# Reading an antibody interface with a DUF2564 family protein

The starting design is an antibody Fv that sits against a largely helical face of its target, a DUF2564 family protein from Bacillaceae. The heavy chain (HC) makes the contacts, with none from the light chain (LC). All structures and binding changes here are computational predictions, not experimental observations.

Target sequence: MTRPSEERYGYNELKQVEMAIKSAEHMVGQATRSMDEGQLQAATQALEDAKKQYYDAFSHQTGVDQAFFEFSSELIDKLSHQLDEARD

Starting design: VH: EVQLVESGGGLVQPGGSLRLSCAASGFKISIYRIHWVRQAPGKGLEWVAEFFHLFDERYYADSVKGRFTISADTSKNTAYLQMNSLRAEDTAVYYCARLPDKDIPPDNPNNKSYWGQGTLVTVSS VL: DIQMTQSPSSLSASVGDRVTITCRASQSIDDYLAWYQQKPGKAPKLLIYSASSLESGVPSRFSGSRSGTDFTLTISSLQPEDFATYYCQQYDETPYTFGQGTKVEIK

Predicted complex (target, then binder):
Amino acid sequence: MTRPSEERYGYNELKQVEMAIKSAEHMVGQATRSMDEGQLQAATQALEDAKKQYYDAFSHQTGVDQAFFEFSSELIDKLSHQLDEARD
Amino acid sequence: EVQLVESGGGLVQPGGSLRLSCAASGFKISIYRIHWVRQAPGKGLEWVAEFFHLFDERYYADSVKGRFTISADTSKNTAYLQMNSLRAEDTAVYYCARLPDKDIPPDNPNNKSYWGQGTLVTVSS
Amino acid sequence: DIQMTQSPSSLSASVGDRVTITCRASQSIDDYLAWYQQKPGKAPKLLIYSASSLESGVPSRFSGSRSGTDFTLTISSLQPEDFATYYCQQYDETPYTFGQGTKVEIK
Repeated sequence: MTRPSEERYGYNELKQVEMAIKSAEHMVGQATRSMDEGQLQAATQALEDAKKQYYDAFSHQTGVDQAFFEFSSELIDKLSHQLDEARD
Repeated sequence: EVQLVESGGGLVQPGGSLRLSCAASGFKISIYRIHWVRQAPGKGLEWVAEFFHLFDERYYADSVKGRFTISADTSKNTAYLQMNSLRAEDTAVYYCARLPDKDIPPDNPNNKSYWGQGTLVTVSS
Repeated sequence: DIQMTQSPSSLSASVGDRVTITCRASQSIDDYLAWYQQKPGKAPKLLIYSASSLESGVPSRFSGSRSGTDFTLTISSLQPEDFATYYCQQYDETPYTFGQGTKVEIK
């Protein structure tokens, strides 16, 4: 009987990346609506954390989740652009 | 199929400027380190620059710092090397490449190397 | 910057010979060393990465090894298509410096 955690390590890692991106998206949305400096800094940090989790998962992948990583990178790019425009 | 295609090389006078393009297909440039490597005629390979779009990280060789700027347009899946204040010693074939990455384990299928065909830049009066 | 001292600068060999090329790093670079082959008018081709890992599609007559900061590329039995210039490159830290190259010629 295969241990459930071994079968789900990659899946849990992808889920963590998805959650980190959603958290960053929420914080970017709040910060860009308020233009509050504290919220912009918090959103910047959340996005950086999501990028780190994304890349860690990407470095561990076996190639079966390519679509997830490509889609997630587009979301990260979009959020980065939104923050850059807000700080201009 | 992964491909990298350089373009934008040519003849330019000393002090001039030129922008090279590296059009990528078969992968997203935003999630890989993209490198520029040059080779002067009859000489060895010289690493020039790296861009990691995901973290907005740029690194340059000392010989080009302050004169060259690496960038990308992810919507076109294309990297660029803006070369300013060009000198005769910048004459070379310029390659863009995905190179080995210490952050990606050796057995990871994403840890593969690809080179473009190169584009010639000649800096001469 | 990390200096990569490659030797010899050139060598002459016959088909079937065992060929050894070395690179020395000026500081520890762990196993972050790649070997490339380049033929005239062509882009470099990766042979070995992580000091000893063979790139996909590269013949098994190529091998790499490390002893401290000394790295070796070995061609166990030289073939006609192996006459080329070979480069090492460290990728531990930027700038990712190359060795000076070794030209392997037909004797």

Numbering is sequential along each chain and follows no antibody scheme. In CDR-H2, HC F52, L54 and F55 gather around target Y55. In CDR-H1, HC I31 and Y32 lean on target F58, while HC K28 forms a salt bridge with target E74. CDR-H3 covers target Y55, F58, S59 and T62, and framework residue HC T74 hydrogen-bonds to target D77.

Each design is compared with the parent sequence, meaning the best one so far.

## 1. HC L54->T

HC L54 rests against target Y54 and Y55, and its backbone hydrogen-bonds to target K51. The predicted binding outlook for threonine is strongly negative, so leucine stays.

No reliable pose emerges. A short, polar, beta-branched side chain probably cannot cover the two aromatic rings as leucine does.

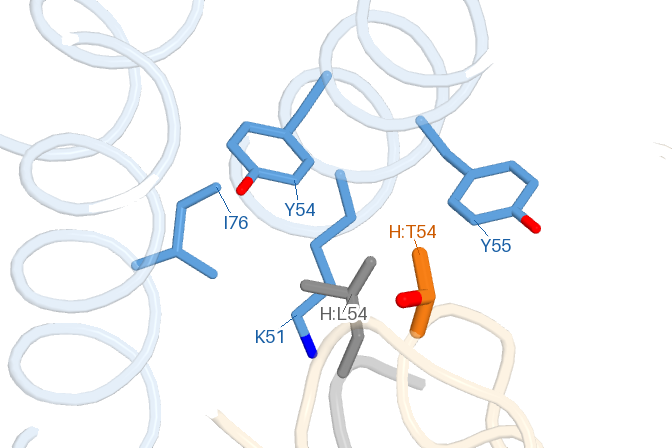
HC L54->T beside target K51, Y54, Y55 and I76, with the old side chain gray, the new one orange and target residues blue. Only one of the repeated predictions is pictured each time, with dashes for its possible hydrogen bonds; the text counts only contacts that most of the models share.

## 2. HC F55->K and D103->Y

HC F55 lies against target K51, K52 and Y55, and HC D103 in CDR-H3 also touches that tyrosine. Checked in silico, the pair looks like a major downgrade and is dropped.

The binder can no longer be placed with confidence. Swapping an aromatic ring for a positive charge beside two target lysines is a plausible cause, but the added bulk at HC 103 could also contribute.

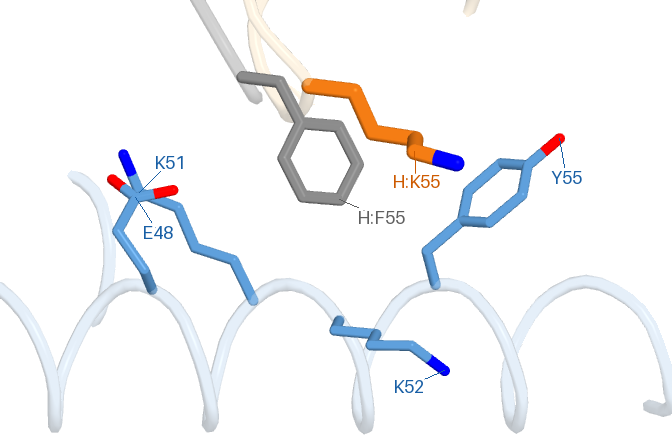
HC F55->K with target E48, K51, K52 and Y55.

## 3. HC S30->R and S113->G

HC S30 in CDR-H1 only grazes target S73 and D77, and HC S113 in CDR-H3 has no lasting target contact. Carrying both substitutions, the binder is expected to attach about as firmly as before, so the parent sequence stands.

The arginine lies against target S73 and forms a salt bridge with target D77, while the glycine stays out of contact. The cost of desolvating and ordering a long charged side chain may cancel what the bridge offers.

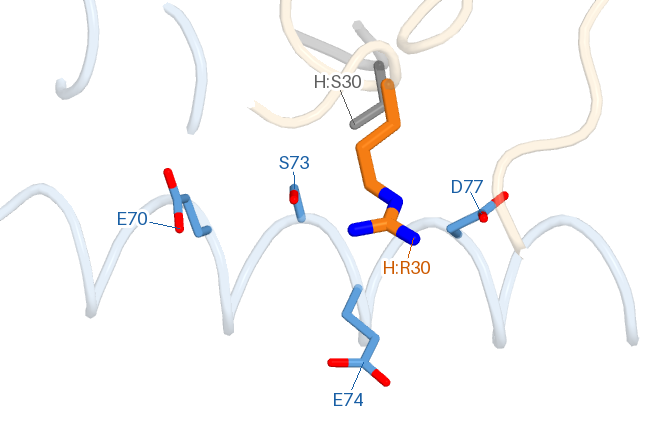
HC S30->R with target E70, S73, E74 and D77.

## 4. HC P105->S

HC P105 in CDR-H3 sits against target S59. Under this substitution, predicted binding is better, and serine enters the parent sequence.

HC S105 makes a backbone-to-backbone hydrogen bond with target S59, bonds to the same backbone through its hydroxyl, and touches target H60. Proline has no backbone NH to donate, so freeing that group may explain the gain. Contacts shift elsewhere too: HC K28 and S30 engage target D77 in place of HC T74, and HC I31 leaves target Y54.

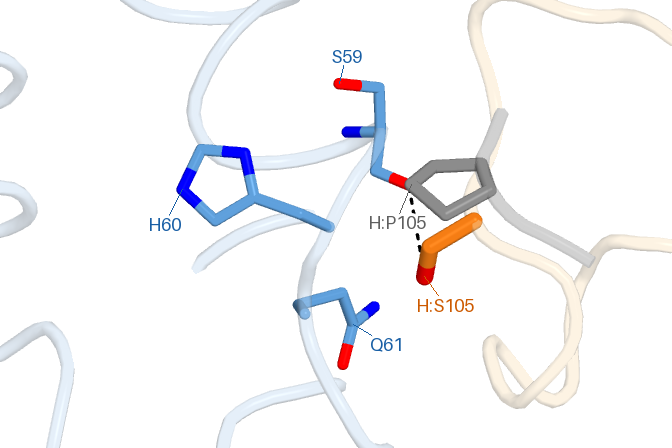
HC P105->S with target S59, H60 and Q61.

## 5. HC D103->E

HC D103 touches target Y55, and its backbone now hydrogen-bonds to target S59. The computed outlook for glutamate is neutral, and aspartate remains.

The longer side chain gives up the tyrosine contact while the backbone bond survives, suggesting that this particular packing contributes little.

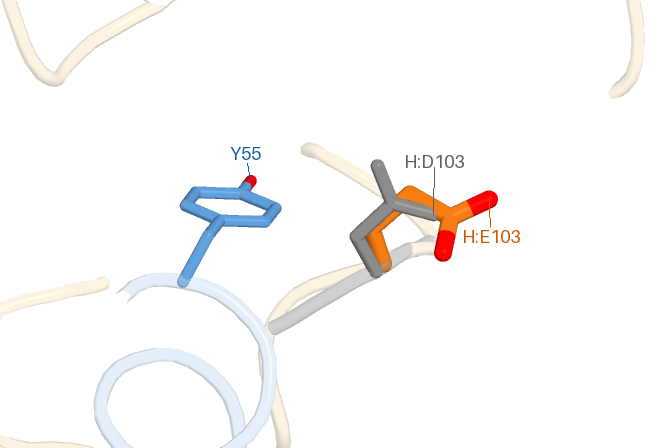
HC D103->E with target Y55.

## 6. HC S30->N

In the current parent sequence, HC S30 hydrogen-bonds to target D77. In silico, asparagine looks like an upgrade, and it is carried forward.

HC N30 hydrogen-bonds to the backbone of target S73 and rests against target D77. HC I31 returns to target Y54 and HC T74 to target D77, while HC K28 releases target S73 and D77. The neutral amide seems well sized to reach the helix backbone, though the surrounding rearrangement may share the credit.

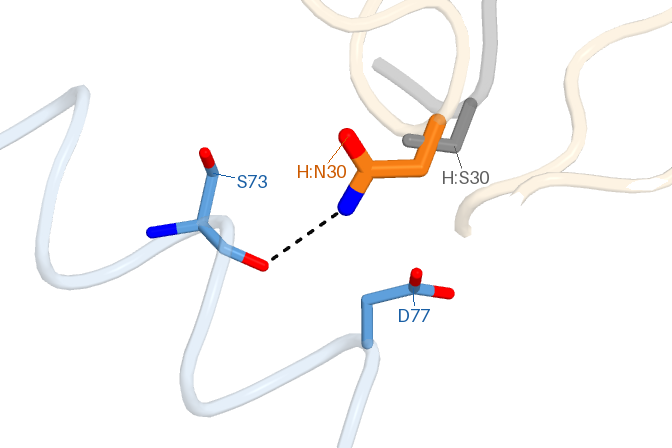
HC S30->N with target S73 and D77.

## 7. HC N30->D

This substitution replaces the amide that bonds to target S73 and touches target D77. With aspartate, the binder is predicted to attach less firmly, so asparagine stays.

The shape hardly changes, but the backbone bond disappears and a negative charge lands close to target D77. Losing a donor and adding repulsion is the likely explanation.

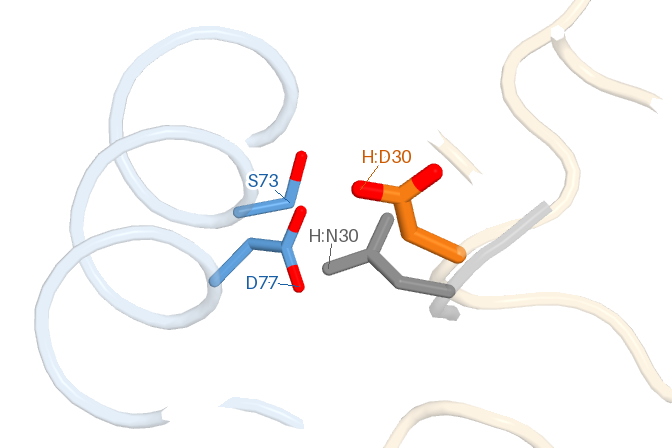
HC N30->D with target S73 and D77.

## 8. HC I31->S and D101->N

HC I31 contacts target Y54, F58 and S73, while HC D101 in CDR-H3 hydrogen-bonds to target Y55. Under the two substitutions, modelled binding is better, and both join the parent sequence.

HC S31 still touches target Y54 and F58 and adds a hydrogen bond to the tyrosine. HC N101 keeps the bond to target Y55. Nearby, HC H53 gains a hydrogen bond to target D77, HC L54 settles against target Y54, and HC K28 reaches target E70. The smaller serine may let the loops seat more closely, and shedding a negative charge may suit this acidic target, but the effects cannot be separated.

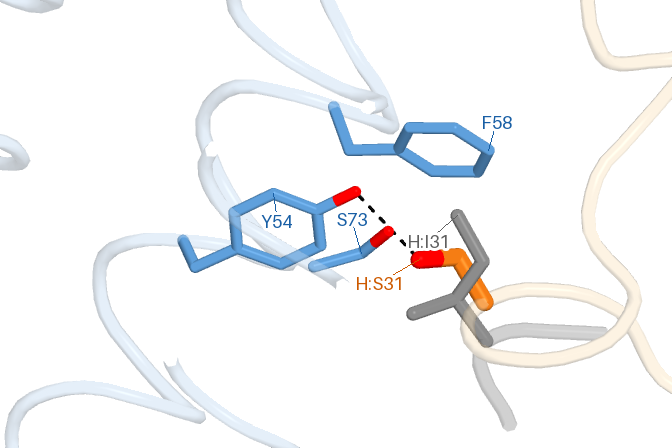
HC I31->S with target Y54, F58 and S73.

## 9. HC R33->S

HC R33 in CDR-H1 makes only glancing contact with target Y55. The predicted outlook for serine is negative, and arginine is retained.

Serine makes no persistent target contact, but so small a loss hardly explains the result. Arginine may support neighbouring loops or supply useful positive charge.

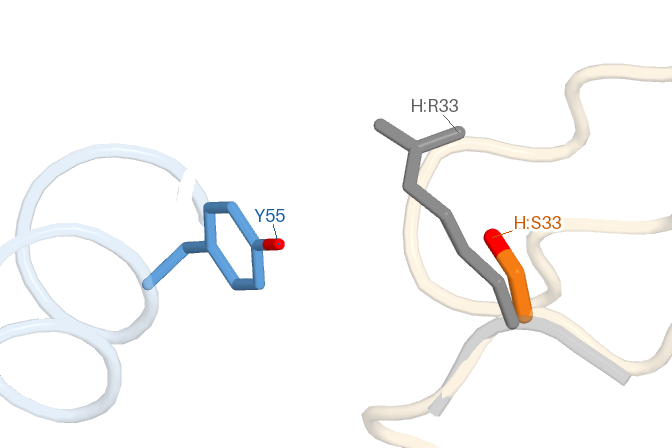
HC R33->S with target Y55.

## 10. HC F52->Y

HC F52 presses against target Y55. Checked computationally, tyrosine looks like a severe downgrade and is not kept.

The new ring still meets target Y55, so the contacts leave the drop unexplained. Perhaps the added hydroxyl is crowded, or buried without a partner.

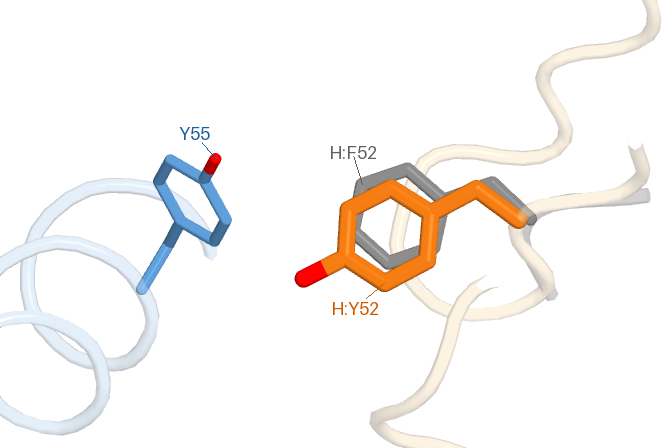
HC F52->Y with target Y55.

## 11. HC N101->Y and P109->E

In CDR-H3, HC N101 hydrogen-bonds to target Y55 and HC P109 just brushes target G63. Carrying this pair, the binder is expected to attach far less firmly, and the parent sequence is unchanged.

There is no trustworthy pose to inspect. Tyrosine could overfill the space around target Y55, or losing proline could loosen the loop; neither is tested alone.

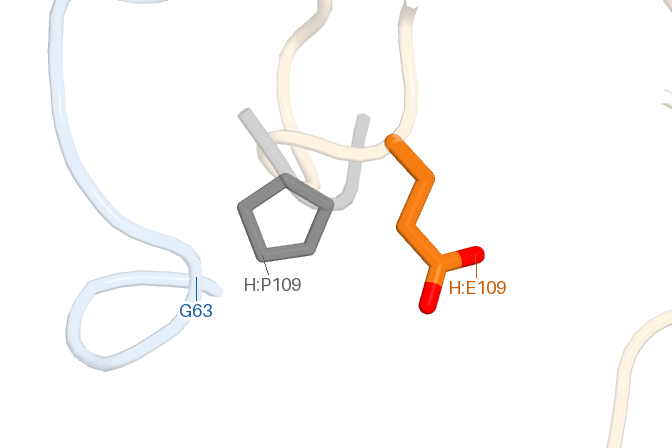
HC P109->E, overlaid on the parent's pose, with target G63.

## 12. HC N30->R

Arginine now replaces the asparagine that bonds to the backbone of target S73. Under this substitution, predicted binding is worse, so HC N30 remains.

Arginine keeps that bond, spreads over target S73, E74 and D77, and forms a salt bridge with the aspartate. However, HC K28 loses its bridge to target E74, and HC H53 its bond to target D77. The new contacts seem to come at the neighbours' expense. This fits design 3, where arginine offers no evident gain even over serine.

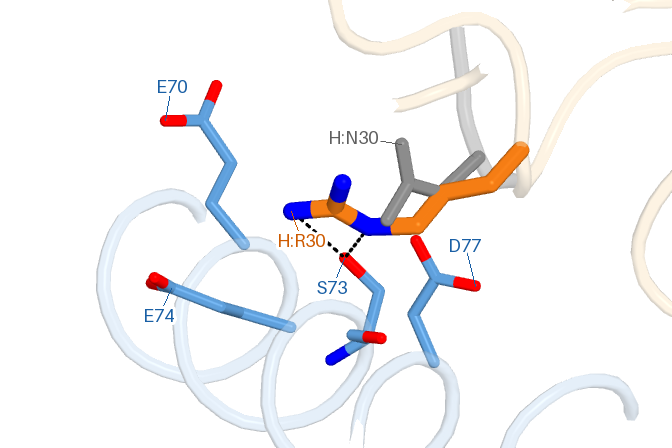
HC N30->R with target E70, S73, E74 and D77.

## 13. HC N30->Y and N101->S

These two asparagines hydrogen-bond to the target's S73 backbone and Y55, respectively. The modelled outlook for the pair is neutral, and neither substitution is adopted.

HC Y30 covers target S73, I76 and D77 and hydrogen-bonds to target S80, while HC S101 scarcely reaches target Y55. HC S31 loses target F58, and HC H53 loses its bond to target D77. Gains and losses may balance, so neither substitution is necessarily neutral alone.

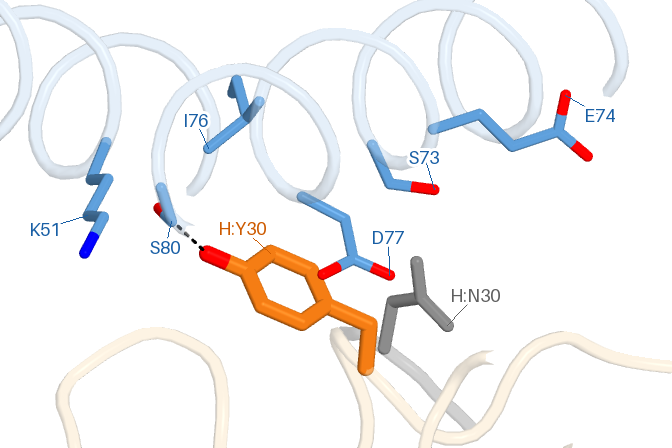
HC N30->Y with target residues including S73, I76, D77 and S80.

## 14. HC S105->Y

HC S105 holds the backbone of target S59 through both its own backbone and its hydroxyl. In silico, tyrosine looks like a wash, so serine stays.

Tyrosine preserves the backbone-to-backbone bond and trades the other for packing and a hydrogen bond with target H60. That such different side chains fare alike supports the idea that replacing proline is what matters in design 4.

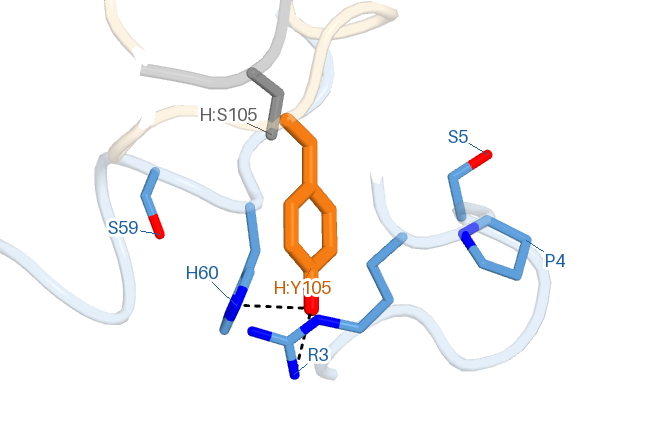
HC S105->Y with target R3, P4, S5, S59 and H60.

## 15. HC I104->F

HC I104 in CDR-H3 leans on target S59. With phenylalanine, the binder is predicted to attach about equally firmly, and isoleucine is kept.

The ring spans target Y55, F58 and S59, and HC S105 picks up target H60. Meanwhile, HC N108 loses its bond to the backbone of target Q61, and HC K28 leaves target E70, which may offset the broader packing.

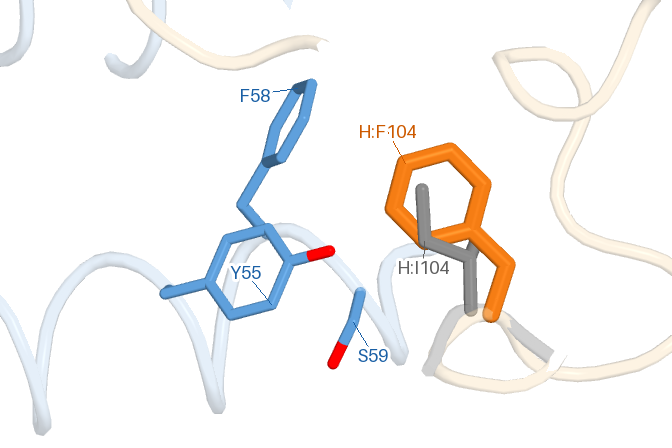
HC I104->F with target Y55, F58 and S59.

## The resulting design and what the target wants

The best design comes from step 8 and carries HC S30->N, I31->S, D101->N and P105->S. It is predicted to bind far better than the start, with a confidently modelled interface.

Final sequence: VH: EVQLVESGGGLVQPGGSLRLSCAASGFKINSYRIHWVRQAPGKGLEWVAEFFHLFDERYYADSVKGRFTISADTSKNTAYLQMNSLRAEDTAVYYCARLPNKDISPDNPNNKSYWGQGTLVTVSS VL: DIQMTQSPSSLSASVGDRVTITCRASQSIDDYLAWYQQKPGKAPKLLIYSASSLESGVPSRFSGSRSGTDFTLTISSLQPEDFATYYCQQYDETPYTFGQGTKVEIK

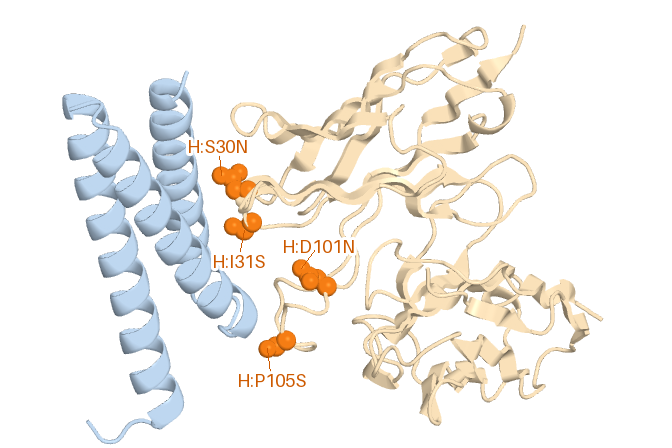
The whole final complex, with the target pale blue, the binder pale orange and side chains that differ from the start as orange spheres.

The predictions favor a hydrophobic cluster around target Y55, with phenylalanine at HC 52, leucine at HC 54 and, on less direct evidence, phenylalanine at HC 55. They also favor keeping HC R33 despite its minimal contact.

Around that cluster, they favor compact, neutral hydrogen-bonding groups: asparagine at HC 30 for the target S73 backbone, and HC S31 with N101, supported only as a pair, for target Y54 and Y55. HC 105 appears to need a backbone free to bond with target S59, while HC 103 and 104 tolerate the similar side chains tried.

The predictions argue against added polarity in the CDR-H2 cluster, proline at HC 105, and a charge of either sign at HC 30. HC K28, H53 and T74 already engage target E74 and D77, and extra contacts that displace these partners bring no predicted benefit.